The surface this nanobody covered was made of strands, their neighbouring loops and one side of a helix. It belonged to a TusA-related sulfurtransferase from Candidatus Planktophila limnetica. All structures and binding effects here were computed, and none was measured.

Target sequence: MKEIDARGLRCPQPIIELSKEVTFMQAGDQVMLHSDDPATEPDLVAWSRMTGNVFDKKSKDLFVITKLSER

Starting nanobody: QVQLVESGGGLVQAGGSLRLSCAASGFTSSIHVMYWYRQAPGKEREWVAAIIARNGKTRYADSVKGRFTISRDNAKNTVYLQMNSLKPEDTAVYYCNVAEVRDDGYAETYWGQGTQVTVSA

Residues were numbered sequentially along each chain, without an antibody scheme. Initially, the binder's CDR3 paired backbones with target Phe55, while CDR1 and CDR2 met the target stretch from Gln26 to Gln30. Each candidate was compared with its parent, the best design up to that point.

The first candidate carried Y35W and R59K. The predicted verdict was a large loss. Binder Tyr35 in CDR1 had hydrogen-bonded to target Gly28's backbone, and Arg59 in CDR2 had bonded to target Gln26, Ala27 and Asp29. No reliable pose emerged, but tryptophan's missing hydroxyl and lysine's smaller hydrogen-bonding capacity were plausible causes.

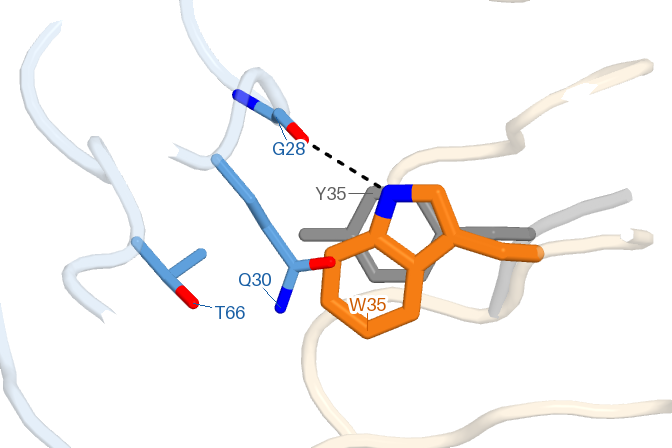
Y35W near target Gly28, Gln30 and Thr66, with the old side chain gray, the new one orange and target residues blue. The close-ups each come from a single predicted structure, whose polar contacts are dashed; the text follows the consensus of the predictions, so the two can differ.

Within the binder, H32K with E108T increased predicted affinity, and this candidate became the parent. In CDR1, His32 had lacked a steady partner, whereas Lys32 lay against target Leu68, perhaps through its hydrocarbon stem. CDR3 position 108 only grazed target Asp56 before and after. Neither swap was tested alone.

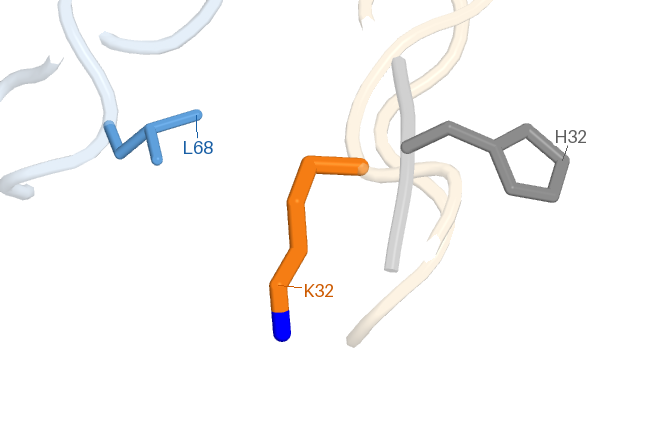
H32K beside target Leu68.

The V33Y, Y106G candidate was predicted to bind far less tightly than the parent. Binder Val33 had rested against target Gly28, while Tyr106 in CDR3 had covered target Val45 and Phe55 and hydrogen-bonded to Glu41. The new complex was uncertain, leaving crowding at 33 and removal of the ring at 106 as possible explanations.

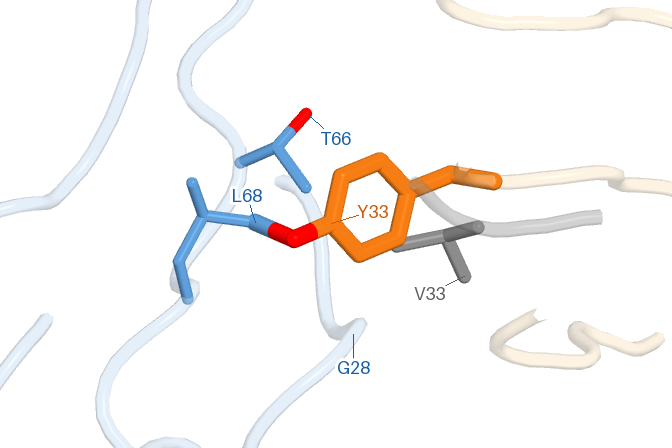
V33Y among target Gly28, Thr66 and Leu68.

Where K32Q, R59L and T108N were made, computed affinity fell steeply. The candidate could not be placed reliably. Leucine could not reproduce binder Arg59's salt bridge to target Asp29, a likely cost, although the swaps facing target Leu68 and Asp56 may have contributed.

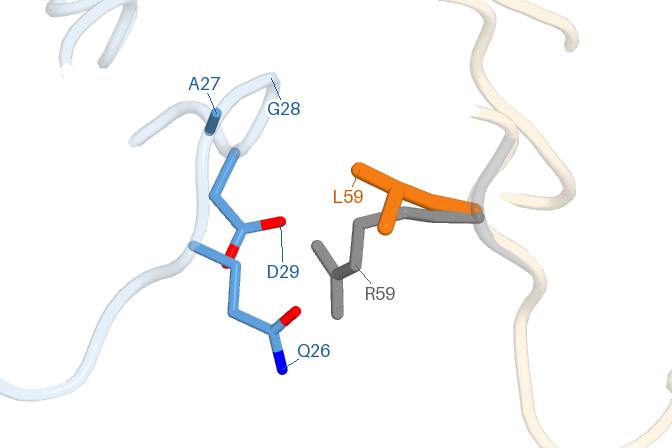
R59L laid onto the parent's pose, near target Gln26, Ala27 and Asp29.

In silico, K57R, A99L and G105L raised affinity, and all three were carried forward. Binder Arg57 turned a marginal contact with target Glu70 into a salt bridge, and Leu99 settled against target Thr66, which alanine had hardly reached. Leu105 kept glycine's backbone bond to target Phe55 while adding side-chain contact with Val45, Arg49 and Phe55. Better filling by CDR3 plausibly outweighed contacts lost at target Gly28 and Leu68.

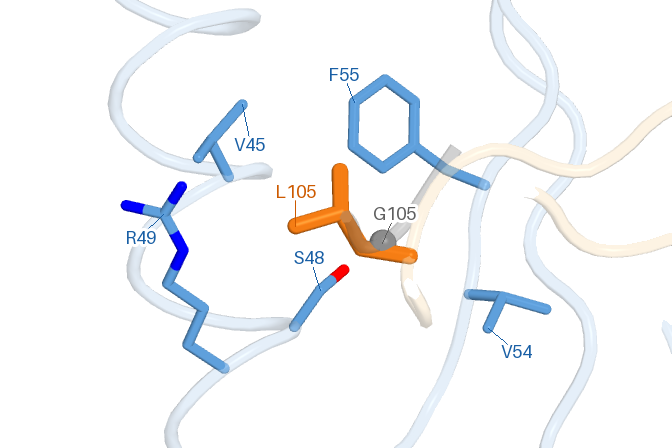
G105L beside target Val45, Arg49 and Phe55.

When L99A, L105G and A107T were applied, modelled binding weakened greatly. The first two swaps removed the leucines facing target Thr66 and the helix. The third put a branched side chain where binder Ala107 had paired with target Phe55's backbone. Without a trustworthy pose, lost packing and crowding both remained conjectures.

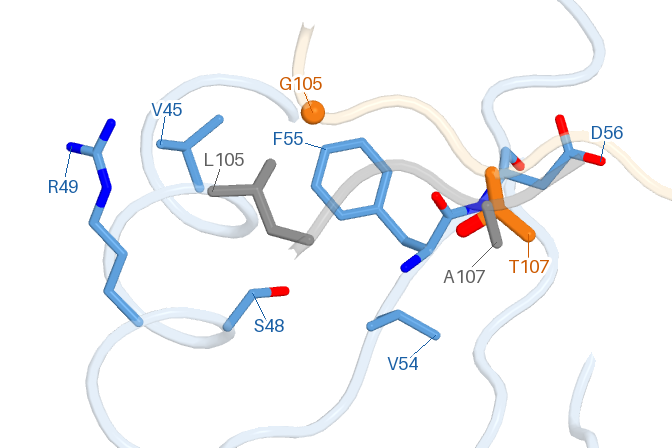
L105G and A107T laid onto the parent's pose, near target Val45, Val54, Phe55 and Asp56.

For I31R, R57K and L105G, the computed verdict was a loss. Binder Arg31 merely brushed target Leu68, and Lys57 preserved the salt bridge to target Glu70. Gly105 retained its backbone bond but gave up leucine's contacts with target Val45, Arg49 and Phe55, which seemed the likeliest cost.

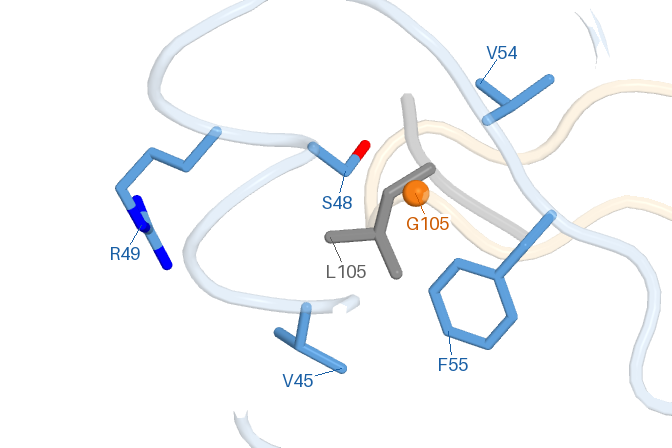
L105G beside target Val45, Arg49 and Phe55.

Within CDR3, L99V with L105R sharply decreased predicted affinity. The shorter Val99 scarcely reached target Thr66. Binder Arg105 lay along target Ser48 and Arg49 but no longer covered Val45 or Phe55, suggesting that a charged side chain suited this nonpolar patch poorly.

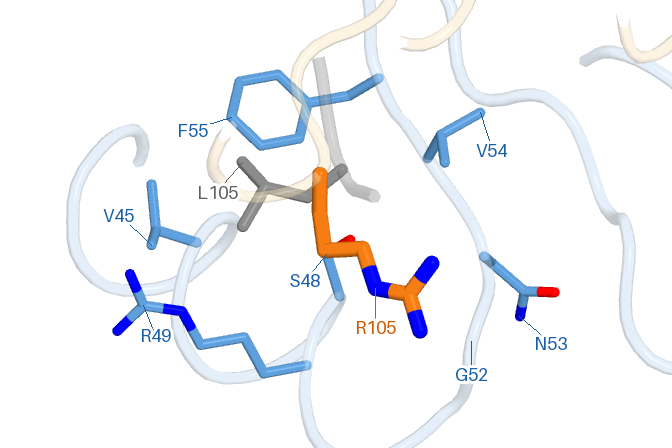
L105R among target Val45, Ser48, Arg49 and Phe55.

The R57I, L99A, L105I candidate was expected to bind much less tightly than the parent. Binder Ile105 kept leucine's contacts and added target Ser48. However, Ile57 forfeited the salt bridge to target Glu70 and Ala99 lost hold of target Thr66, so those swaps were the stronger suspects.

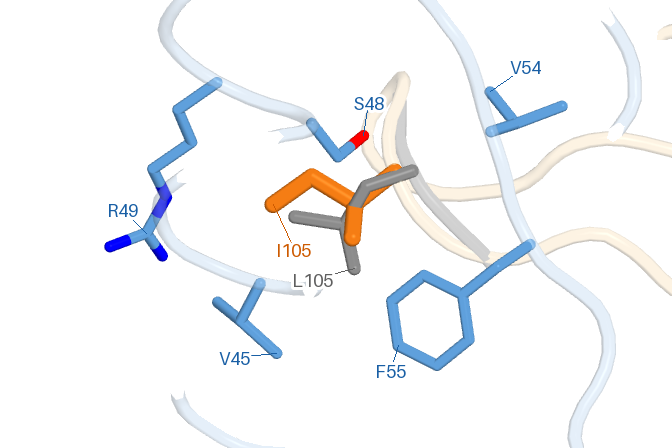
L105I near target Val45, Ser48, Arg49 and Phe55.

Where R59T and T108R were made, modelled affinity dropped steeply. Binder Thr59 only skimmed target Gln26, losing arginine's hydrogen bonds and its salt bridge to Asp29, presumably for want of reach and charge. Position 108 stayed peripheral, while binder Leu105 lost its packing against target Val45 and Phe55.

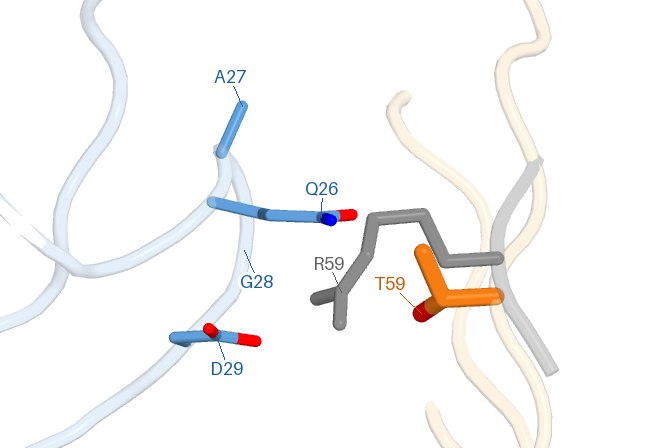
R59T near target Gln26, Ala27 and Asp29.

In silico, L105I, A107I and T109Y lowered affinity greatly, and no dependable pose was found. Binder Ala107 had sat against target Val54 and Asp56, with Thr109 lightly touching target Gln30, Asp56 and Lys58. Enlarging both may have pushed CDR3 off the strand.

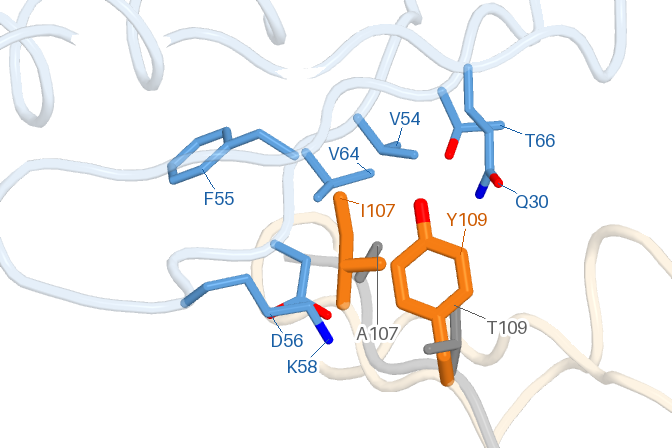
A107I and T109Y laid onto the parent's pose, near target Gln30, Val54, Asp56 and Lys58.

When R59W and D104G were applied, predicted binding weakened severely, leaving the complex unresolved. Tryptophan offered no positive charge to replace binder Arg59 opposite target Asp29. Binder Asp104 had only grazed target Val54, though glycine there might have loosened CDR3.

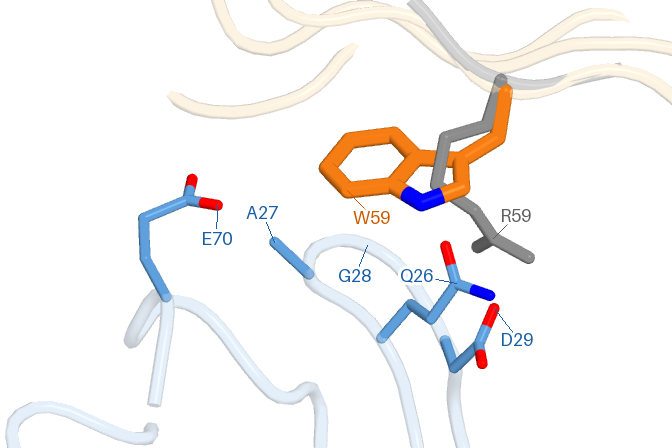
R59W laid onto the parent's pose, near target Gln26, Asp29 and Glu70.

For L105I with T109S, the predicted verdict was a large gain, making this candidate the parent. Binder Ile105 added target Ser48 to leucine's contacts, Ser109 brushed only target Asp56, and binder Tyr35 settled back against target Gly28. Isoleucine may have fitted the helix better, a benefit perhaps masked earlier by accompanying swaps. Still, neither swap was isolated, and these modest shifts did not fully explain so large a gain.

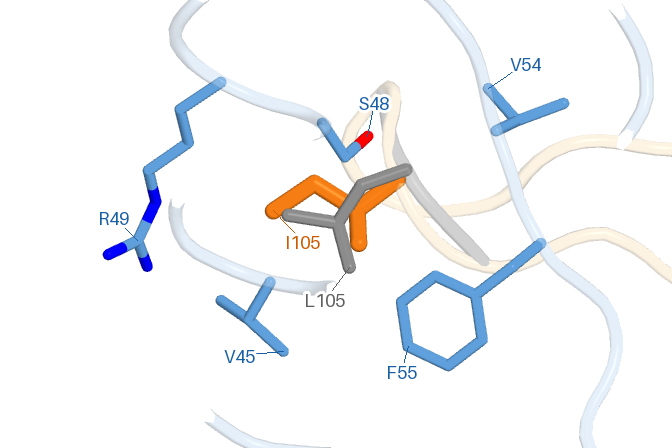
L105I beside target Val45, Ser48, Arg49 and Phe55.

Within the binder, N55D with I105G decreased computed affinity. Asn55 in CDR2 had hydrogen-bonded to target Glu70, whereas aspartate brought a like charge close to it. Gly105 kept the backbone pairing but lost contact with the target helix. Both repulsion and lost packing probably mattered.

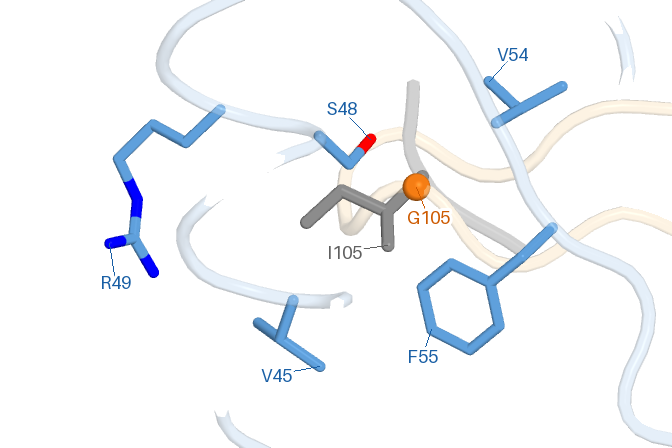
I105G beside target Val45, Ser48, Arg49 and Phe55.

The N55D, V101N candidate was predicted to bind far less tightly than the parent. Binder Asp55 again faced target Glu70. In CDR3, Asn101 hardly met target Val54, against which valine had rested, suggesting that a polar amide was a poor substitute in this hydrophobic pairing.

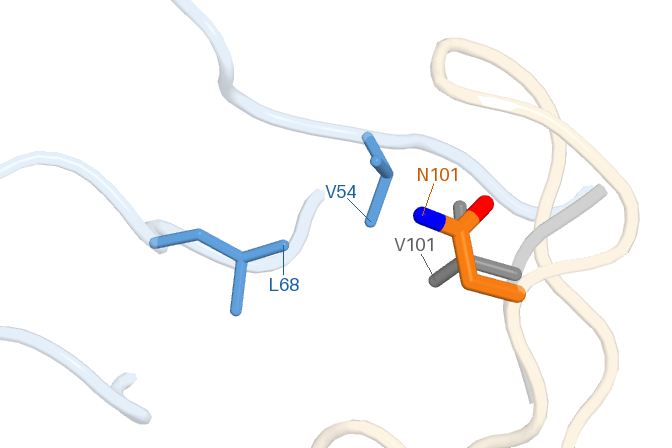
V101N near target Val54 and Leu68.

Where Y35H and R59Y were made, expected affinity fell sharply, and no convincing pose remained. Binder His35 may have been too short to bond to target Gly28's backbone as tyrosine had, and Tyr59 lacked arginine's charge for target Asp29.

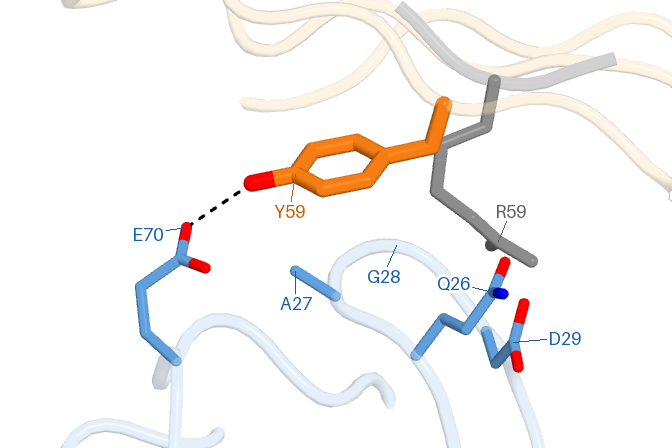
R59Y near target Gln26, Ala27, Asp29 and Glu70.

In silico, R57L with V101L lowered affinity greatly. Binder Arg57, only lightly touching target Glu70 in this parent, gave way to a leucine that grazed target Ala27. Leu101 still met target Val54, as valine had. The contacts did not account well for the size of the loss.

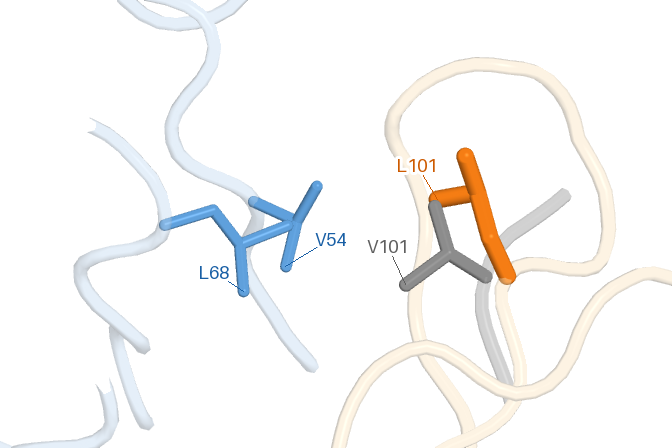
V101L near target Val54 and Leu68.

When L99H and Y106R were applied, modelled binding weakened greatly. Binder His99 traded packing against target Thr66 for a hydrogen bond to Gln30. Arg106 formed a salt bridge with target Glu41 and stayed against Phe55, but lost Val45. The new polar bonds apparently did not repay the lost packing.

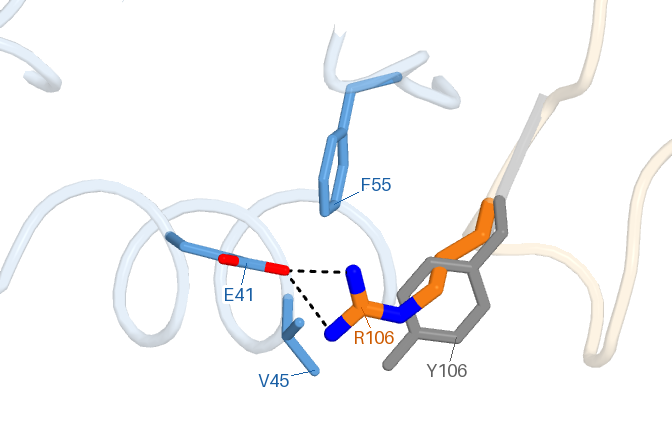
Y106R among target Glu41, Val45 and Phe55.

The best design overall was the L105I, T109S candidate, which was predicted to bind far better than the start and had a confidently modelled interface. Relative to the start, it carried H32K, K57R, A99L, G105I, E108T and T109S.

Final sequence: QVQLVESGGGLVQAGGSLRLSCAASGFTSSIKVMYWYRQAPGKEREWVAAIIARNGRTRYADSVKGRFTISRDNAKNTVYLQMNSLKPEDTAVYYCNVLEVRDDIYATSYWGQGTQVTVSA

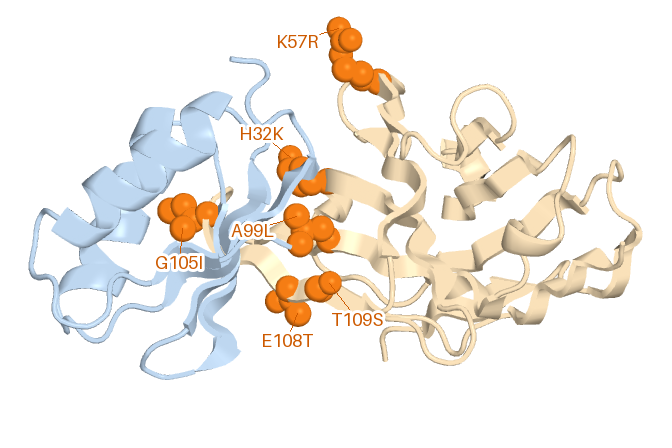
The final complex, with the target pale blue, the binder pale orange and side chains that differ from the start as orange spheres.

The predictions favored a binder whose CDR3 paired with target Phe55's backbone through positions 105 and 107 and surrounded that pairing with largely nonpolar side chains. Binder Ile105 and Tyr106 covered target Val45 and Phe55, Val101 met target Val54, and Leu99 reached target Thr66. Outside CDR3, they favored Arg59 opposite target Asp29, Tyr35 bonded to target Gly28, Lys32 against target Leu68, and a neutral Asn55 and positive residue 57 near target Glu70.

Because swaps always came in groups, each preference remained an inference. On that evidence, the changes to avoid were replacing binder Arg59 or Tyr106, placing an acid beside target Glu70, putting small or polar residues at binder positions 99 and 105, departing from valine at 101, and adding bulk at 107 and 109.